The target is a ParB-like nuclease domain-containing protein from Bacteroidota. The site considered here is a largely hydrophobic surface of helices and adjoining loops, with several basic residues, and the binder is a nanobody (VHH).

Target sequence: MFTVKAFIQNSCHEYLTTHQVVCFAIIKRIYRRVLAGYRFGSIKVNNDELVTDGNHRYIAYKLAGIAINTVKSGCSFSDIRRSFKDIKIDTIEDWDYNCPYNRKYCNDDFLSDFEKIN

Starting nanobody: QLQLVESGGGLVQAGGSLRLSCTASGRIYLMGWFRQGPGKEREFVASISLDGSFTFYADSVKGRFTISRDNAKNTLYLQMNSLKSEDTAVYYCAKVIDIDLLGGTVAESGVDVWGKGTRVTVSS

Folding the sequences together gives this model.
């Protein structure tokens, strides 16, 4: 992962993550939709500046150069805290496509008027 | 209707410099430059994200060209240094809606709106 990983490693990050790895397919999907004008919901950040929900959205918005809204979550009980600079990116598996329940999110037919409809 | 107007093209000697500008009639999240040389397909040159933090360059221009933007003026720039005869082309400003995040390139199918182009000629 040359381009996205290099960008993340060289960026300033105001939050921490619990994730060792994130899904490229999900990041790309969010990124394309953001560039087309779609906006996702706020990410959740706790009092220790740890992202508790929305790691893929955070990365996609950073790639687009757009600030993402945050909401506070409660205290985290997770012992795992990582820098986004150290995160690995899975470029092989599509975590949503590989889950039958989530496969509907792999195309744009479920989105509003900004998306293609088959 | 979004409009993109390029300026700054002209004739320059090899080894010289030019700065291209592109004024947009509205905000664009991902902007880029493409070029089309004589008898060639239009090719990607560079792109820049809204806050300027995410930039990509084609290998042929890396280290010589610098993309930048001024969001207060809705203006995109391309500083072209150390120009070569192979840089001779019509340069197009573009609204980009899809990018290859692995390779850092943009196909023409990833462009929503094109500018009219500005001609750059590099002489020996």
């Amino acid at each position: 992962m040359f381009t996205v990983k290099a960008f993340i490693q060289n960026s300033c990050h105001e939050y921490l993550t619990t994730h060792q790895v994130v899904c490229f397919a999900i990041i790309k999907r969010i990124y394309r939709r953001v560039l087309a004008g779609y906006r996702f919901g706020s990410i959740k950040v706790n009092n220790d500046e740890l992202v508790t929900d929305g790691n893929h959205r955070y990365i996609a918005y950073k790639l687009a150069g757009i600030a993402i809204n945050t909401v506070k979550s409660g205290c985290s009980f997770s012992d795992i805290r990582r820098s986004f600079k150290d995160i690995k990116i899975d470029t092989i598996e599509d975590w949503d496509y590989n889950c039958p329940y989530n496969r509907k999110y792999c195309n744009d037919d479920f989105l509003s008027d900004f998306e293609k409809i088959n | 209707q979004l409009q993109l107007v390029e300026s700054g093209g002209g004739l320059v000697q090899a080894g010289g410099s030019l700065r291209l500008s592109c004024t947009a009639s509205g905000r664009i999240y991902l902007m880029g430059w493409f070029r089309q040389g004589p008898g060639k397909e239009r090719e990607f040159v560079a792109s820049i994200s809204l806050d300027g933090s995410f930039t990509f360059y084609a290998d042929s221009v890396k280290g010589r060209f610098t993309i930048s933007r001024d969001n207060a003026k809705n203006t995109l720039y391309l500083q072209m240094n150390s120009l070569k005869s192979e840089d001779t082309a019509v340069y197009y400003c573009a609204k980009v809606i899809d990018i290859d995040l692995l390779g850092g390139t943009v196909a023409e199918s990833g462009v929503d709106v094109w500018g009219k182009g500005t001609r750059v000629t590099v002489s020996s």

Each chain is numbered sequentially, without an antibody numbering scheme. All structures and outcomes described here are model predictions, and none comes from experiment. Every step replaces residues of the nanobody and is compared with the baseline, the best design up to that point.

## Step 1: Ser49 to Asn

Ser49 only grazes target Leu63, Ala64 and Gly65. When it becomes Asn, predicted binding gets better, and the variant becomes the baseline. Asn49 hydrogen-bonds to the backbone of target Leu63 and rests against Ala64, probably because its amide spans a gap that serine cannot. Elsewhere, binder Leu102 gains packing against target Phe2 and a backbone hydrogen bond with Thr3.

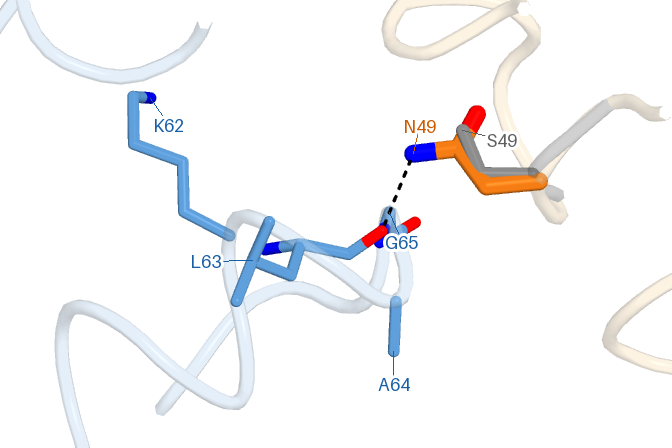
Ser49 to Asn, with the old side chain in gray, the new in orange, and target Lys62, Leu63, Ala64 and Gly65 in blue. In every panel, a dashed line is a polar contact in that particular model; the text goes by what most predictions agree on, which may be fewer bonds.

## Step 2: Gly103 to Gln

Gly103 lies just within reach of target Thr3. For the Gln variant, the interface is predicted to bind about as well, and the baseline keeps Gly. Contact with Thr3 remains marginal, so the added side chain seems to find no partner.

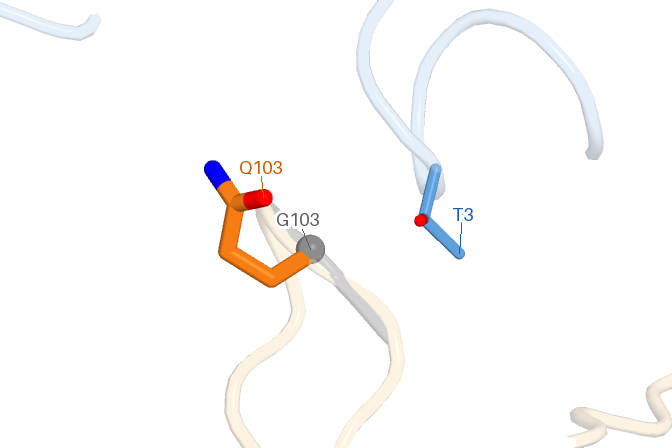
Gly103 to Gln, beside target Thr3.

## Step 3: Leu101 to Trp

Leu101 sits among target Val4, Phe24, Lys28, Tyr31 and Leu63, and shares a backbone hydrogen bond with Val4. With Trp here, modelled binding weakens, so Leu stays. Trp meets the same residues, but its backbone bond moves to target Met1, and binder Leu102 loses its hold on target Phe2 and Thr3. The larger ring probably pushes the loop out of register.

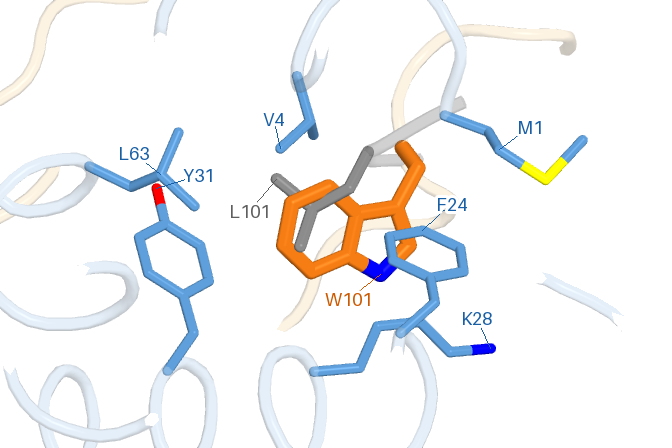
Leu101 to Trp, among target Met1, Val4, Phe24, Lys28, Tyr31 and Leu63.

## Step 4: Tyr29 to Ile

Tyr29, in the first binding loop, lies against target Leu35, Arg39 and Ile66 and hydrogen-bonds to Arg39 and Asn118. When Ile replaces it, computed binding gets better, and the replacement is carried forward. Ile29 gives up the hydrogen bonds and nestles against target Val34, Leu35, Ala64 and Ile66. A compact aliphatic group appears to suit this nonpolar patch better than a long phenol.

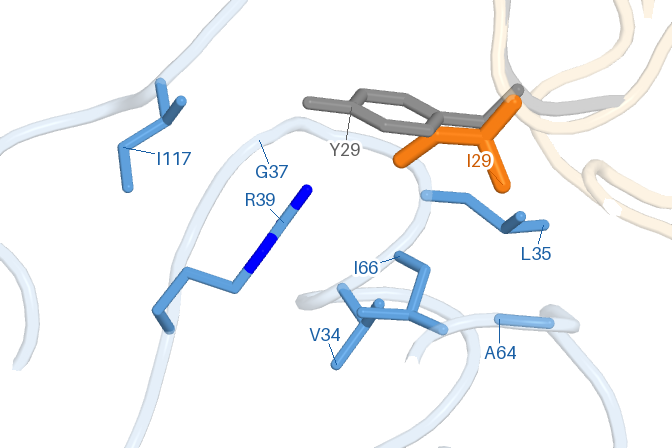
Tyr29 to Ile, with target Val34, Leu35, Arg39, Ala64 and Ile66.

## Step 5: Asn49 to Tyr

Asn49 bonds to the backbone of target Leu63 and touches both Leu63 and Ala64. The Tyr variant is predicted to bind far worse, and Asn is retained. The nanobody can no longer be placed reliably, so its new contacts are unknown. A plausible explanation is that the ring is too large for the space and cannot reproduce the amide's hydrogen bond.

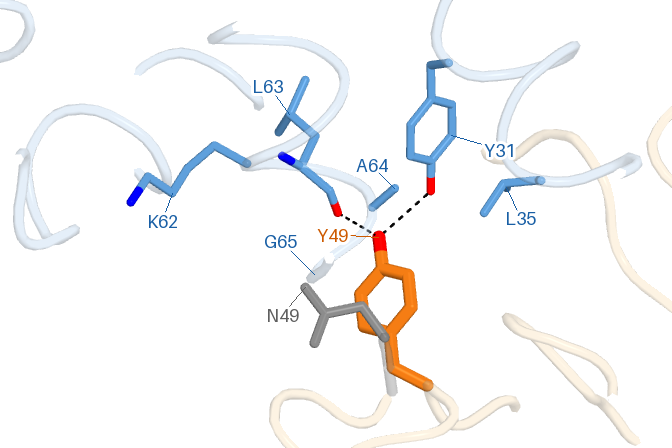
Asn49 to Tyr, with target Tyr31, Leu35 and Lys62 through Gly65.

## Step 6: Leu30 to Val and Asp51 to Trp

Leu30 rests on target Leu35, and Asp51 on target Gly65. With Val and Trp in their respective places, predicted binding weakens sharply, and neither is kept. No dependable structure of the complex emerges. Val may fall short of its partner, or Trp may crowd the target backbone, but this step cannot separate the two.

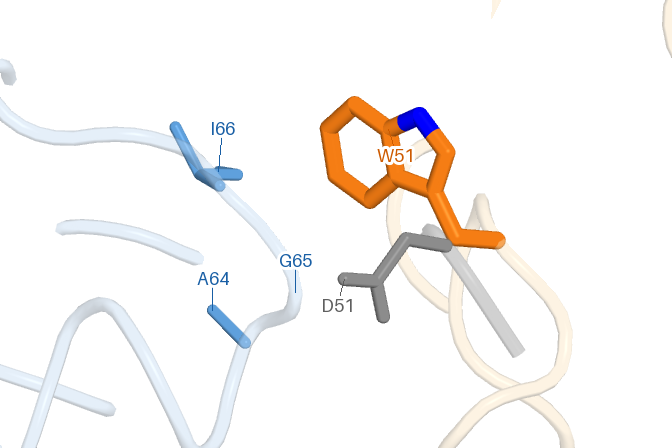
Asp51 to Trp, beside target Ala64, Gly65 and Ile66.

## Step 7: Glu108 to Pro

Glu108, late in the third binding loop, has no lasting contact with the target. When it becomes Pro, modelled binding stays about where it was, and the baseline is unchanged. Pro108 also stays clear of the interface, which may explain why losing a charge and restricting the backbone matter so little.

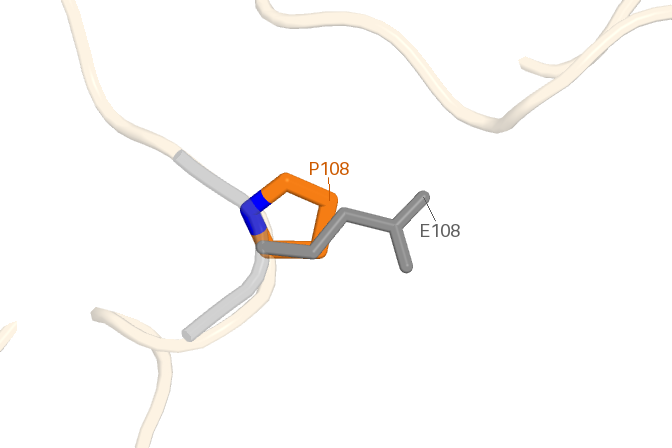
Glu108 to Pro, with no target residue near enough to be drawn.

## Step 8: Ile29 to Val

Ile29 contacts target Val34, Leu35, Ala64 and Ile66. For the Val variant, the computed interface binds much the same, and Ile remains. Val29 loses target Val34 but keeps the others, suggesting that a smaller branched side chain still covers the important part of the patch.

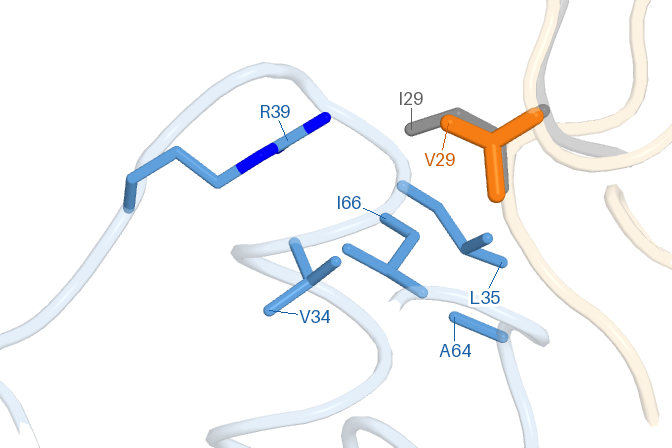
Ile29 to Val, with target Val34, Leu35, Arg39, Ala64 and Ile66.

## Step 9: Asp51 to His

Asp51, in the second binding loop, lies against target Gly65. With His as the only replacement, predicted binding weakens greatly, so Asp stays. The variant has no well-defined position on the target. The modest contact of Asp does not explain so large a loss, although limited room or a need for negative charge would fit both this result and step 6.

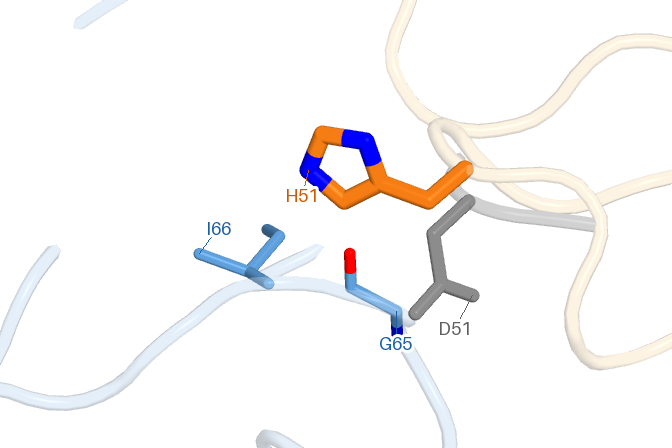
Asp51 to His, beside target Gly65 and Ile66.

## Step 10: Phe54 to Arg and Ile99 to Val

Phe54 touches target Thr3, Phe7 and Leu63, while Ile99 leans on target Tyr31. When they become Arg and Val, modelled binding gets worse, and the pair is set aside. Arg54 hydrogen-bonds to target Thr3 and keeps Phe7 but loses Leu63, and Val99 still meets target Tyr31.

Binder Ser53 gains contact with target Phe7, and binder Asp98 a salt bridge with target Arg32. However, binder Leu101 loses its backbone bond to target Val4 and its packing with Leu63, and binder Leu102 loses a hydrogen bond to target Thr3. These losses seem to outweigh the gains, though neither replacement can be blamed alone.

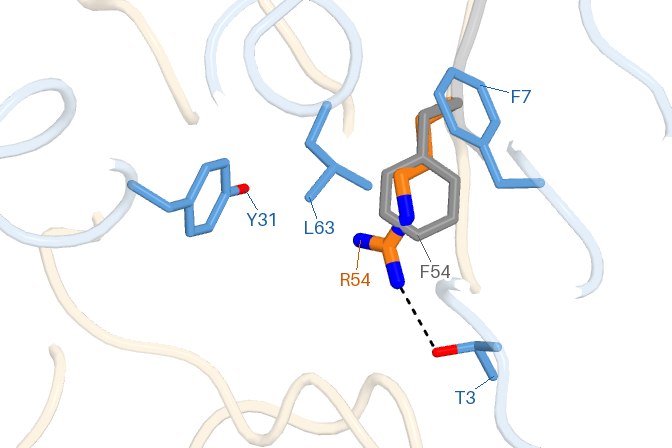
Phe54 to Arg, with target Thr3, Phe7, Tyr31 and Leu63.

## Step 11: Phe56 to Tyr

Phe56 makes only glancing contact with target Thr3. The Tyr variant is expected to bind about equally well, and Phe is retained. Tyr56 is just as peripheral, and its hydroxyl apparently adds no useful interaction.

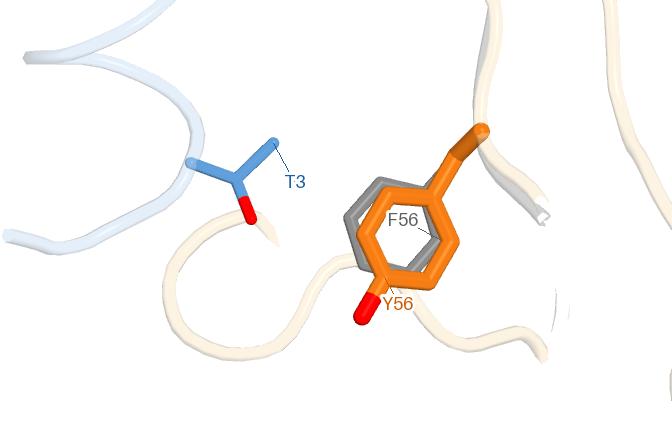
Phe56 to Tyr, near target Thr3.

## Step 12: Leu30 to Lys and Leu101 to Ser

Leu30 touches target Leu35, and Leu101 fills the space between target Val4, Phe24, Lys28, Tyr31 and Leu63. With Lys and Ser in their places, computed binding weakens severely, and both leucines stay. No trustworthy binding arrangement is found. Exchanging hydrophobic packing for polar groups is the likely cause, but the share of each replacement is unknown.

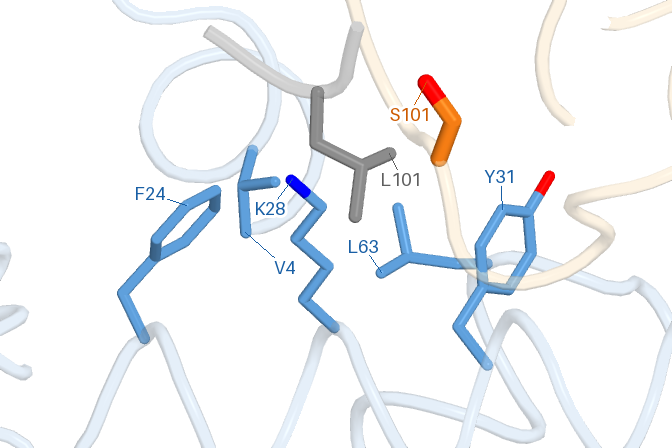
Leu101 to Ser, laid onto the baseline's pose, with target Val4, Phe24, Lys28, Tyr31 and Leu63.

## Step 13: Ile29 to Gln and Asn49 to Phe

Ile29 covers the nonpolar patch around target Leu35 and Ile66, and Asn49 bonds to the backbone of target Leu63. When they become Gln and Phe, predicted binding gets far worse, and the baseline stands. The complex is too uncertain for contacts to be assigned. The result echoes that of Tyr49, so an aromatic ring there may be sufficient cause, leaving the effect of Gln29 unresolved.

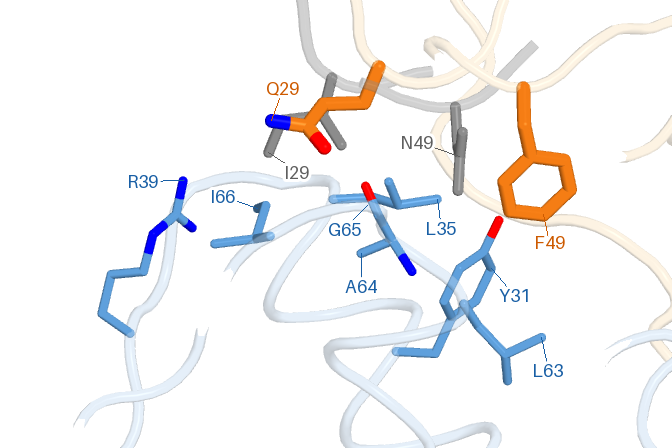
Ile29 to Gln and Asn49 to Phe, with target Tyr31, Leu35, Arg39 and Leu63 through Ile66.

## Step 14: Ile99 to Gln

Ile99 lies against target Tyr31. For the Gln variant, the modelled interface binds far worse, and Ile is kept. The nanobody has no reliable placement. Since this replacement comes alone, it suggests that the contact with Tyr31 needs a nonpolar surface that an amide cannot supply.

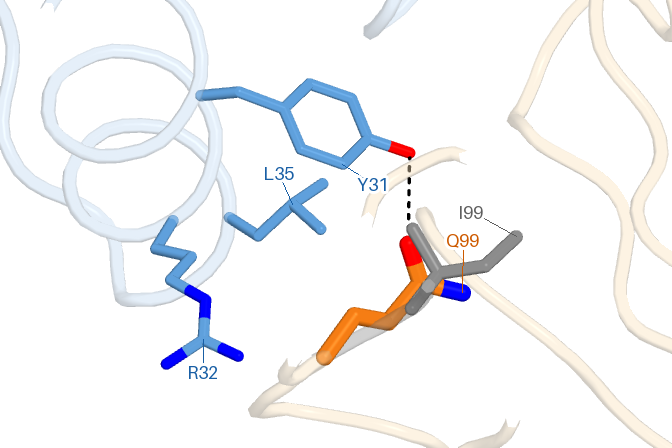
Ile99 to Gln, with target Tyr31, Arg32 and Leu35.

## Step 15: Ile28 to Thr

Ile28, in the first binding loop, makes no persistent target contact. With Thr, predicted binding holds roughly steady, and the baseline is unchanged. Thr28 does not engage the target either, which probably explains why a more polar side chain is tolerated.

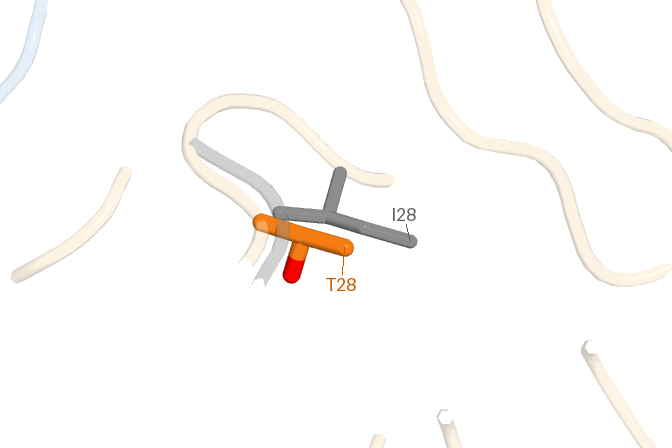
Ile28 to Thr, with no target residue close enough to appear.

## Step 16: Ser53 to Val and Leu102 to Tyr

Ser53 only brushes target Phe7, Lys62 and Gly65. Leu102 contacts target Phe2 and Phe24, and its backbone hydrogen-bonds to Thr3. When they become Val and Tyr, computed binding gets better, and both enter the baseline. Val53 settles against target Phe7, while Tyr102 preserves the leucine's contacts and extends to target Thr91. The backbone of binder Gly103 also gains a bond to target Thr3. Broader packing probably helps, although either replacement, or both, could be responsible.

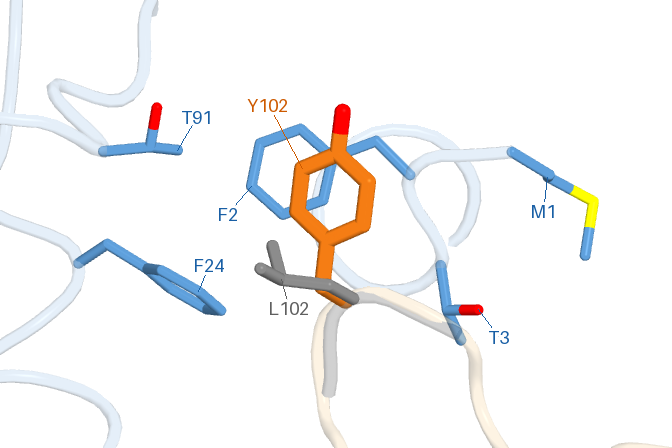
Leu102 to Tyr, with target Met1, Phe2, Thr3, Phe24 and Thr91.

## Step 17: Tyr102 to Asp

Tyr102 lies against target Phe2, Phe24 and Thr91, with its backbone bonded to Thr3. The Asp variant is predicted to bind worse, so Tyr stays. Asp102 retains only target Phe24. Binder Leu101 loses its backbone bond to target Val4 and its contact with Leu63, and binder Gly103 its bond to target Thr3. A short, charged group seems ill suited to this aromatic surface and probably loosens the surrounding loop.

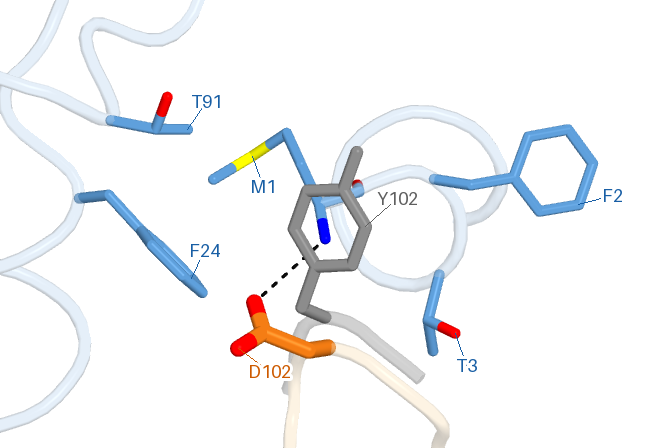
Tyr102 to Asp, with target Met1, Phe2, Thr3, Phe24 and Thr91.

## The final design and the target's preferences

The best design is that of step 16, which combines Tyr29 to Ile, Ser49 to Asn, Ser53 to Val and Leu102 to Tyr. It is predicted to bind far better than the starting nanobody, and its interface is modelled with confidence.

Final nanobody: QLQLVESGGGLVQAGGSLRLSCTASGRIILMGWFRQGPGKEREFVASINLDGVFTFYADSVKGRFTISRDNAKNTLYLQMNSLKSEDTAVYYCAKVIDIDLYGGTVAESGVDVWGKGTRVTVSS

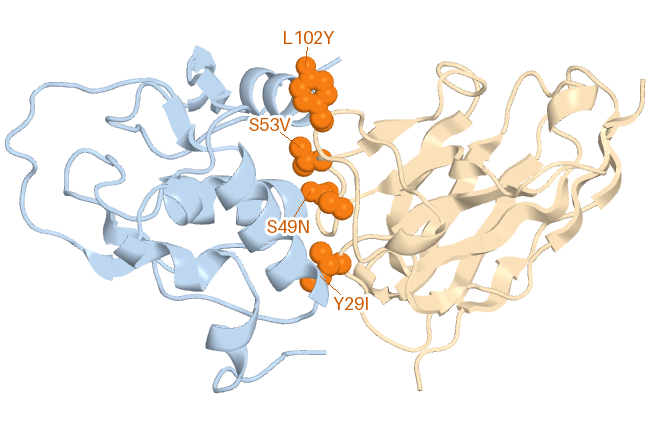
The final complex, with the target in pale blue, the binder in pale orange, and side chains that differ from the start as orange spheres.

The predictions favor closely fitted hydrophobic side chains supported by hydrogen bonds to the target backbone. In the binder's third loop, this means Ile99 against target Tyr31, Leu101 among target Val4, Phe24 and their neighbours, and a large, uncharged residue such as Tyr102 against target Phe2 and Phe24, with the loop's backbone bonded to target Thr3 and Val4. In the first loop, position 29 favors Ile or Val on the patch around target Leu35 and Ile66. Beside target Leu63 through Gly65, the preferred binder residues are the compact, polar Asn49 and Asp51, while binder Leu50 shares a backbone bond with target Ala64. Binder Leu30, Val53 and Phe54 add nonpolar contacts, although none is tested alone.

The predictions disfavor aromatic rings at binder positions 49 and 51, a residue as bulky as Trp at 101, a polar amide at 99 and a negative charge at 102. The replacements tried at the peripheral positions 28, 56, 103 and 108 make little difference to expected binding.